Student: The target is a DUF2007 domain-containing protein from Cyanobacteriota, possibly just one domain of it: MDAEEMLRQQIAEQGEMISTNLLTELGNRAVAMGLIAGHGFHGGRYEILRQGEVMLLSPQEAQSYLQDLIAESEK

The starting design is a 75-residue minibinder: SPAEELGGKIVGEFVIRLKDGRILDVYIEEIDPEKEIYRLYFFEKDENGREIFLKIENAENLTIEEIREKLKELV

Predicted starting complex, target first:
């Protein structure tokens, strides 16, 4: 295993400990659909990046927001 | 050692969509939070969802919020 693959493996393992839930999947889906520019997690807070603004939400608020956003885009 | 540094504490992850449409996964390693020293690991997701290592950048004298603001400039 080369150094790049070892690094990727170590980081993916730690990343999974931080963000293994429905919320991360919703955020990834919203990014792929072009509904948000990004999302992230640090310090127990979830961030959603929309064009020109950052939203700081609790995990529950972020899940509801993303579910509603995706649902509206699918009408 | 490099292996020990690679096994450090991941305290954040951001997924962002660049202006050209590429999706990056950025992991933030805590090196020394009191000195505001972090290391950023950048990966690009390919069409199969695999992460391809791009680069490592060190962040000094920046909070995680300031790192997020810098990442926002890329979207």
């Amino acid at each position: 295993m080369d150094a790049e693959e070892m690094l990727r493996q170590q980081i993916a393992e730690q990343g999974e400990m931080i963000s293994t839930n429905l919320l991360t999947e919703l955020g990834n889906r919203a990014v792929a659909m072009g509904l948000i520019a990004g999302h992230g997690f640090h310090g127990g807070r979830y961030e959603i990046l929309r064009q020109g603004e950052v939203m700081l939400l609790s995990p529950q608020e972020a899940q509801s927001y993303l579910q509603d956003l995706i649902a509206e885009s699918e009408k | 050692s490099p292996a020990e540094e690679l096994g450090g504490k991941i305290v954040g992850e951001f997924v962002i969509r660049l202006k050209d449409g590429r999706i990056l996964d950025v992991y933030i390693e805590e090196i020394d939070p009191e000195k505001e020293i972090y290391r950023l690991y950048f990966f690009e997701k390919d069409e199969n969802g695999r992460e391809i290592f791009l680069k490592i950048e060190n962040a000094e004298n920046l909070t995680i919020e300031e790192i997020r603001e810098k990442l926002k400039e890329l979207v």

Where do they meet?

Tutor: The binder's first strand pairs with a target strand: Glu13, Val15 and Arg17 form backbone hydrogen bonds with target Phe41, His39 and Ala37. Binder Tyr27, Tyr41 and Phe43 cover a target helix around Ile11, while the binder's second helix faces target His42, Glu47, Leu49 and Val54. All structures and binding outcomes here are computed, and none has been measured.

Student: Each variant builds on the best design so far, the reference. So if I introduce L6Q and R17P, does binding go down?

Tutor: Yes, it is predicted to drop, and no reliable pose emerges. Binder Leu6 only grazes the target, but Arg17 bonds to the backbones of target Val31 and Ala37. Proline lacks a backbone NH, so it plausibly disrupts strand pairing.

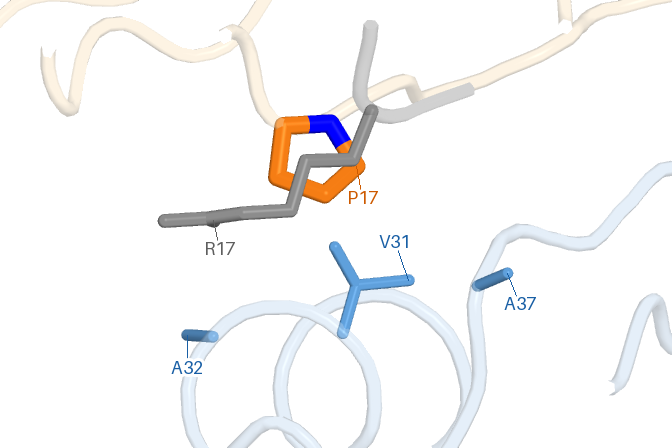
R17P near target Val31, Ala32 and Ala37, with the old side chain gray, the new one orange and target residues blue. Dashes in these pictures mark polar contacts in a single prediction; the discussion ignores those that don't recur across predictions.

Student: Would F14M, I23M and K72G be a step backward?

Tutor: Yes, predicted binding worsens. In the reference, binder Phe14 rests on target Gly40, His42 and Glu47, Ile23 on target Val31, and Lys72 on target Leu49 and Val54. The variant cannot be placed reliably, leaving the cause open.

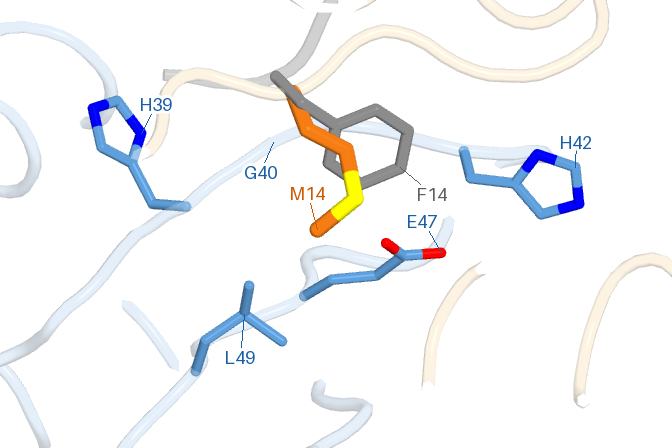
F14M near target Gly40, His42 and Glu47.

Student: What's the likely effect of R50S and V75T?

Tutor: A large predicted gain, making this the reference. Binder position 50 has no lasting contact either way, and Thr75 touches target Ala37 as valine does. Binder Glu13 gains target Ile18, while Phe14 leaves target Glu47. Threonine adds a hydroxyl at similar size, but these contacts don't explain the gain.

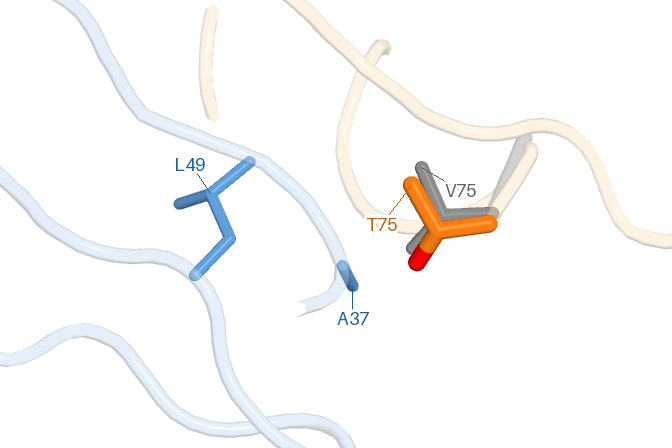
V75T near target Ala37 and Leu49.

Student: If I introduce I16Y and E51I, does binding go down?

Tutor: Yes, predicted binding drops sharply. Both positions go from glancing contact to packing, Tyr16 against target Leu49 and Ile51 against target Ala12. However, binder Glu13, Phe43 and Arg68 lose target Ile18, Arg8 and Leu49 respectively, so the new packing may displace the old.

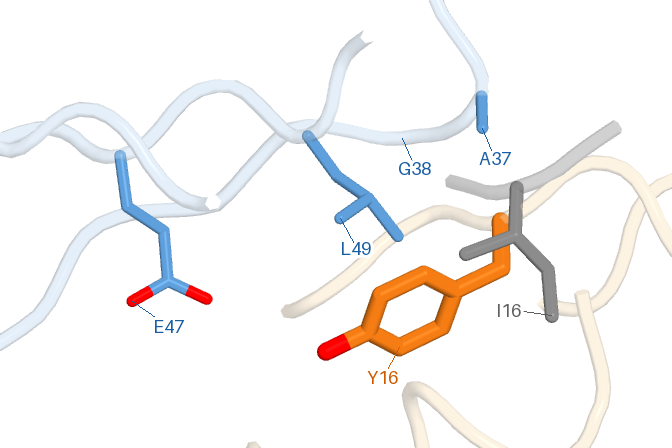
I16Y near target Ala37, Gly38 and Leu49.

Student: Would L6E, R68Y and T75I set this binder back?

Tutor: Yes, modelled binding worsens greatly. Binder Tyr68 hydrogen-bonds to target Glu47 but cannot form arginine's salt bridge, although binder Lys72 picks one up. Glu6 loses leucine's packing on target Ala3 and Leu7, and Ile75 adds target Leu49. No single edit can be blamed.

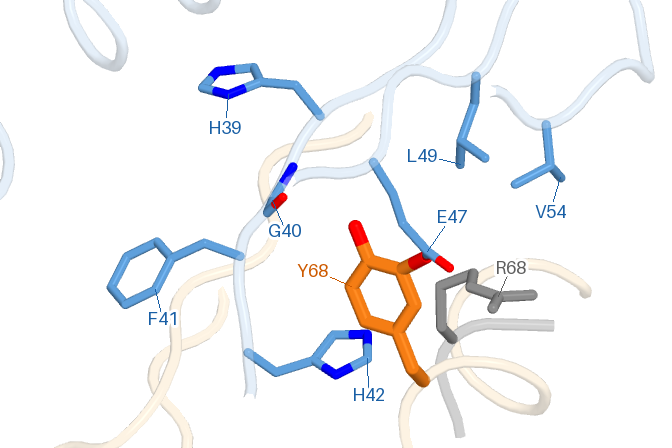
R68Y near target His42, Glu47, Leu49 and Val54.

Student: What should I expect from L6T and Y41S?

Tutor: No real change in predicted binding, so the reference stays. The smaller side chains give up Leu6's contact with target Ala3 and Leu7, and Tyr41's with target Leu7 and Ile11. That part of the helix packing appears dispensable.

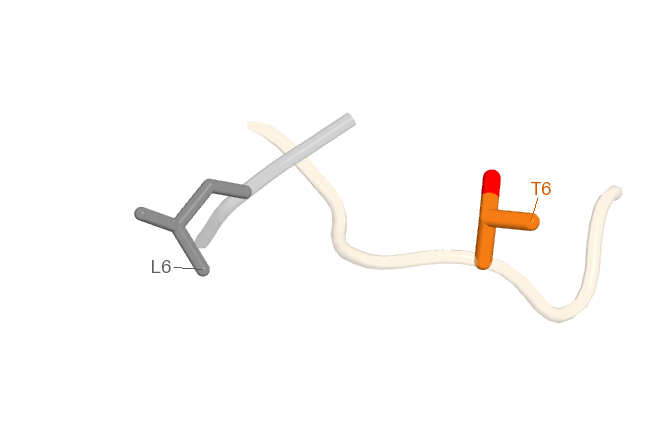
L6T, with the old binder laid onto the new pose.

Student: So with V15F and R68I, does binding go down?

Tutor: Yes, it is expected to fall. Binder Phe15 keeps its backbone bond to target His39 and also reaches target Thr24 and Asn28. Ile68 touches target His42 and Val54, but the salt bridge to target Glu47 disappears, which may outweigh the added packing.

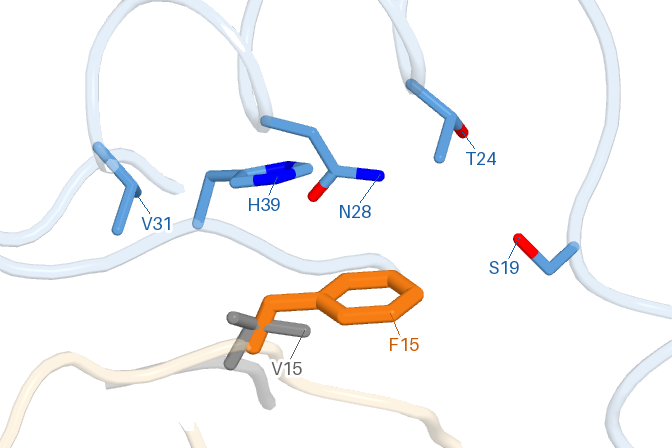
V15F near target Thr24, Asn28 and His39.

Student: Would K72L and E73K be a step backward?

Tutor: No, a predicted step forward, and the new reference. Binder Leu72 gives up lysine's hydrogen bond to the target Gly52 backbone and lies against target Leu49, Gly52 and Glu53. Position 73 makes no stable contact either way. Leucine may suit this partly nonpolar patch, though the charge reversal next door could contribute.

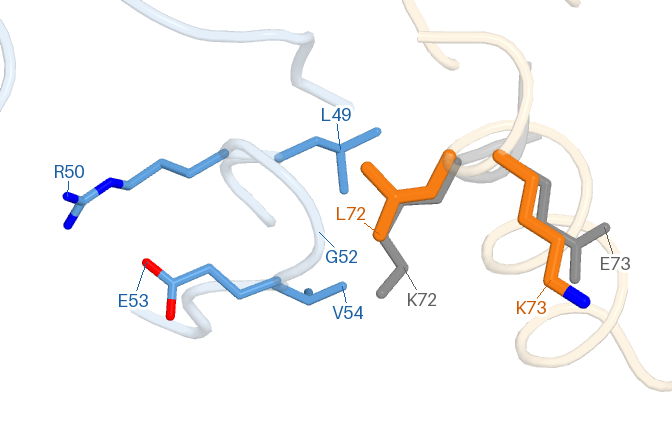
K72L and E73K with target Leu49, Gly52, Glu53 and Val54.

Student: What's the likely effect of F14N and R17L?

Tutor: A large predicted loss, with no trustworthy pose. The edits remove the ring lying on target Gly40 and His42, and the arginine side chain bonding to the target Val31 backbone. Either could matter.

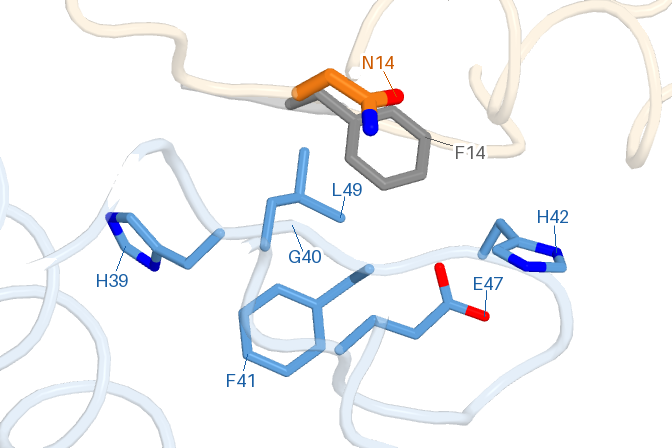
F14N near target Gly40 and His42, with the variant laid onto the earlier design's pose.

Student: If I introduce E13R and L72K, does binding go down?

Tutor: Yes, computed binding drops steeply. Binder Arg13 retains the backbone bond to target Phe41. Lys72 regains its bond to target Gly52 but packs only against target Leu49, and binder Glu65 leaves target His42. This fits a preference for Leu72, though reversing the charge at 13 may also hurt.

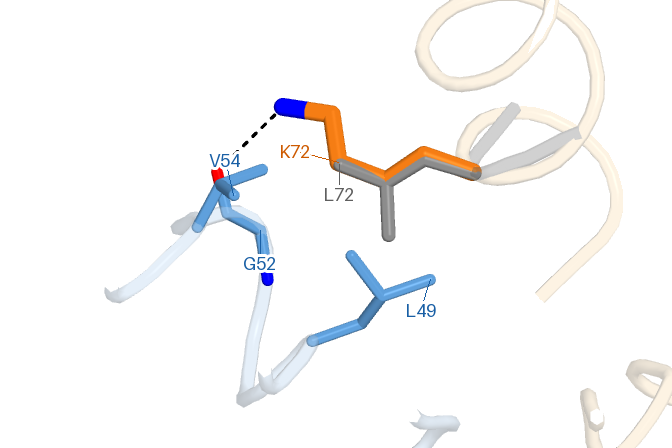
L72K near target Leu49, Gly52 and Val54, with the old binder laid onto the new pose.

Student: Would V11H and T75V be a step backward?

Tutor: Yes, a long one in the predictions, and the pose becomes uncertain. Binder Val11 only brushes target Phe41, His42 and Gly43, where histidine may fit poorly. T75V also undoes part of an earlier successful pair.

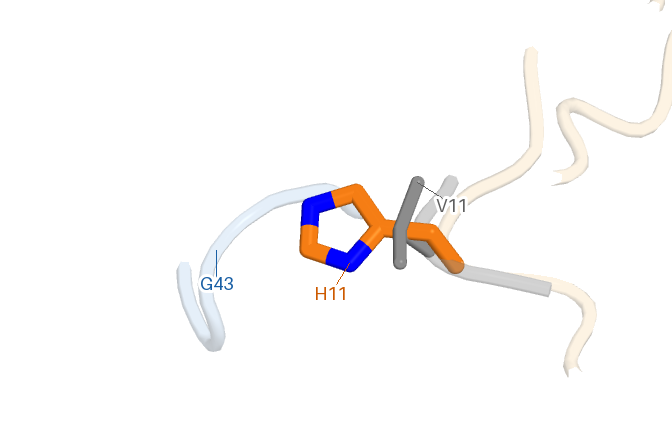
V11H near target Gly43, with the variant laid onto the earlier design's pose.

Student: What are G12K and E13F likely to do?

Tutor: They bring a large predicted loss, without a dependable pose. Binder Gly12 skims target Phe41 and His42, beside Glu13's backbone bond to target Phe41. Added bulk, or the loss of glycine's flexibility, might disturb that pairing.

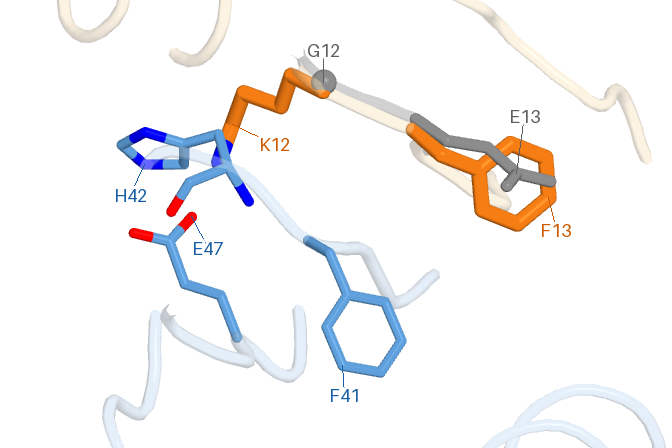
G12K and E13F near target Phe41 and His42, with the variant laid onto the earlier design's pose.

Student: If I introduce F14T and E65N, does binding go down?

Tutor: Yes, predicted binding falls a long way. Binder Thr14 trades ring packing on target Gly40 and His42 for a hydrogen bond to target Glu47, and Asn65 loses glutamate's contact with target His42. Binder Arg68 also nears the like-charged target Arg45. Uncovering that histidine may be costly.

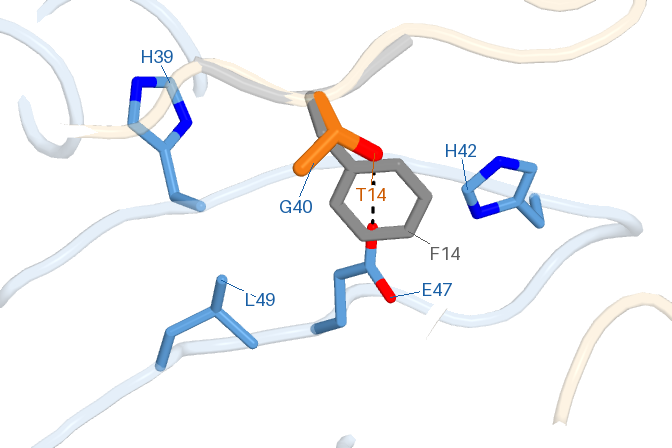
F14T near target Gly40, His42 and Glu47, with the old binder laid onto the new pose.

Student: Would V11K, F14T and K45Y set the binder back?

Tutor: Yes, modelled binding is much worse. Binder positions 11 and 45 have little or no contact before or after. Thr14 bonds to target Glu47 and touches target Leu49, while target His42 again loses both the ring and binder Glu65. The same explanation could apply.

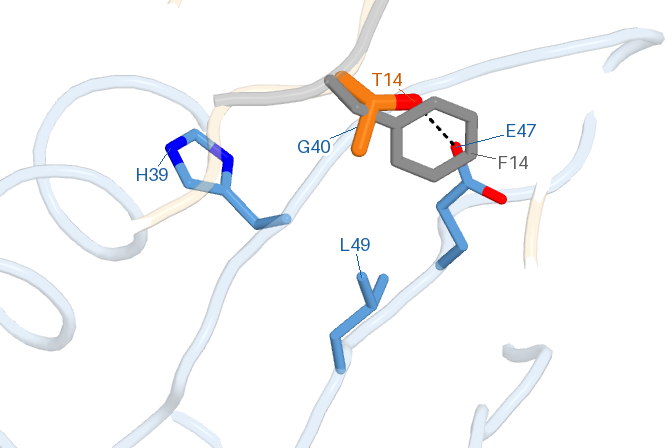
F14T near target Glu47 and Leu49, with the old binder laid onto the new pose.

Student: What's the likely effect of F14W and R68K?

Tutor: A predicted loss. Binder Trp14 keeps target Gly40 and His42, adding target His39 and a hydrogen bond to target Glu47. Lys68 preserves the salt bridge but shifts from target Leu49 and Val54 to His42. Charge alone may not replace arginine's reach, though tryptophan could share the blame.

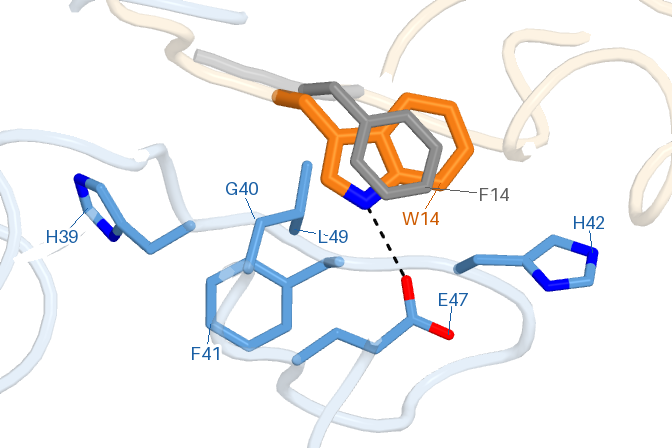
F14W near target His39, Gly40, His42 and Glu47, with the old binder laid onto the new pose.

Student: If I introduce F14T, L54V and I64H, does binding go down?

Tutor: No, it is predicted to rise, and this becomes the reference. Binder Thr14 keeps only target Gly40, and binder position 54 still has no lasting contact. Where Ile64 simply touches target His42, His64 also hydrogen-bonds to it and reaches target Gly43. Binder Ile28 and Ile67 close around target His42 as Glu65 leaves, and binder Val11 gains a backbone bond to target Gly43. Threonine may be acceptable at 14 when other residues cover that histidine.

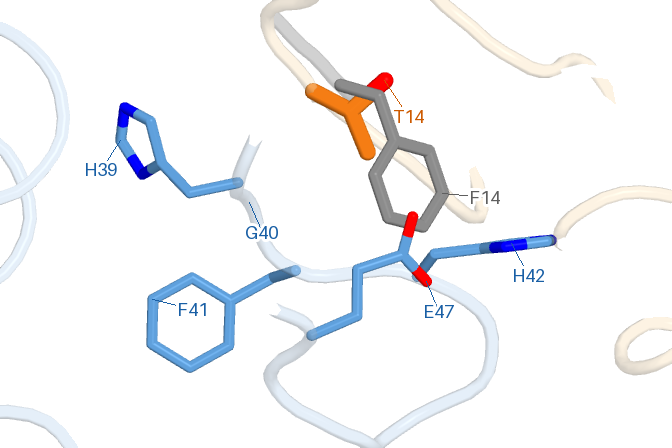
F14T near target Gly40 and His42, with the old binder laid onto the new pose.

Student: Would F53D and R68D be a step backward?

Tutor: Yes, expected binding worsens. Binder Asp53 keeps phenylalanine's contact with target Arg8 and adds a salt bridge. But Asp68 loses arginine's bond to the target His42 backbone and puts a negative charge beside target Glu47. Turning that attraction into repulsion probably outweighs the new bridge.

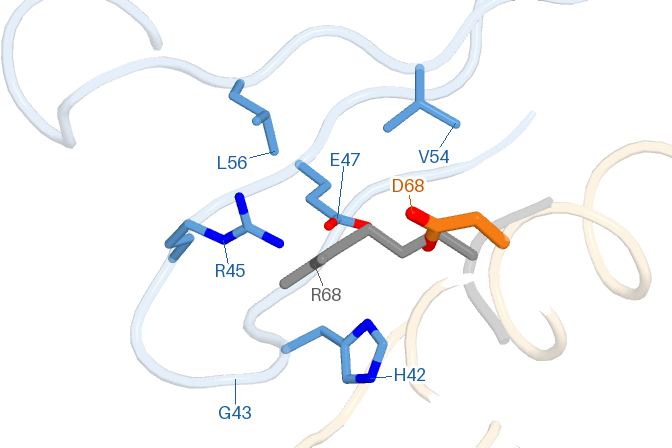
R68D near target His42, Glu47, Val54 and Leu56.

Student: What's the likely effect of P2T and I28Q?

Tutor: A large predicted loss. Binder position 2 has no stable contact either way, Gln28 touches target His42 as isoleucine does, and Thr14 gains a hydrogen bond to target Glu47. The contacts don't explain the loss, though a polar amide may suit the packing at 28 poorly.

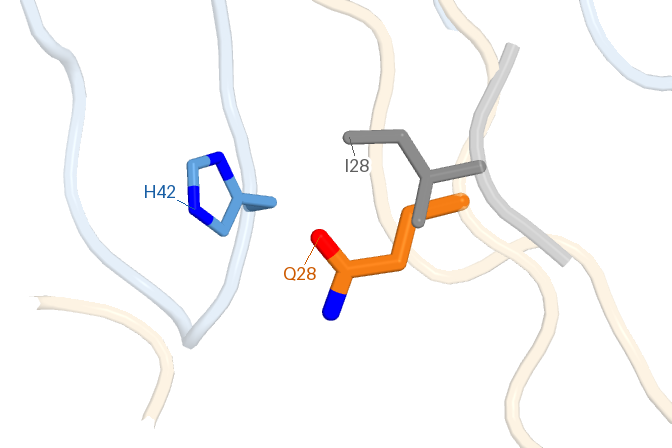
I28Q near target His42.

Student: Which design comes out best overall?

Tutor: The one carrying F14T, R50S, L54V, I64H, K72L, E73K and V75T. It has a confidently modelled interface and is predicted to bind far better than the start: SPAEELGGKIVGETVIRLKDGRILDVYIEEIDPEKEIYRLYFFEKDENGSEIFVKIENAENLTHEEIREKLLKLT

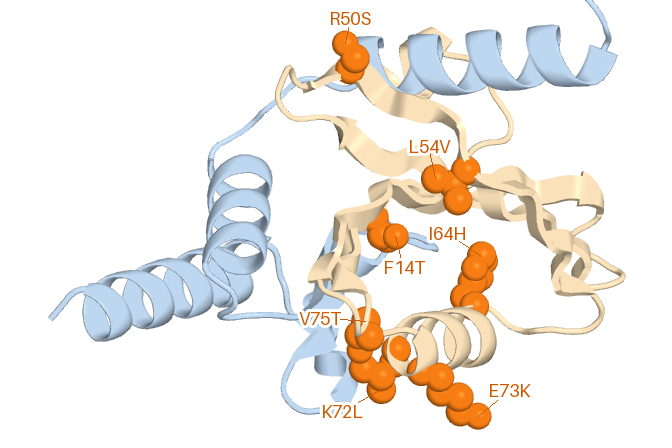
The final complex, with the target pale blue, the binder pale orange and side chains that differ from the start as orange spheres.

Student: So what does this target want from a binder?

Tutor: The predictions favor a paired strand, with binder positions 11, 13, 15 and 17 bonded to the backbones of target Gly43, Phe41, His39 and Ala37. They also favor enclosing target His42, here with a hydrogen-bonding His64 and nonpolar Ile28 and Ile67. A long, positive Arg68 suits target Glu47, nonpolar Leu72 suits the patch around target Leu49, and small, polar Thr75 sits by target Ala37. Binder aromatics at 27, 43 and 53 cover the target helix, where binder Tyr41 seems optional.

Because the edits come in groups, these preferences are inferences. The predictions argue against proline at binder position 17, bulkier residues at 11 to 13, glutamine at 28, replacing Arg68, and shrinking position 14 unless other residues cover target His42.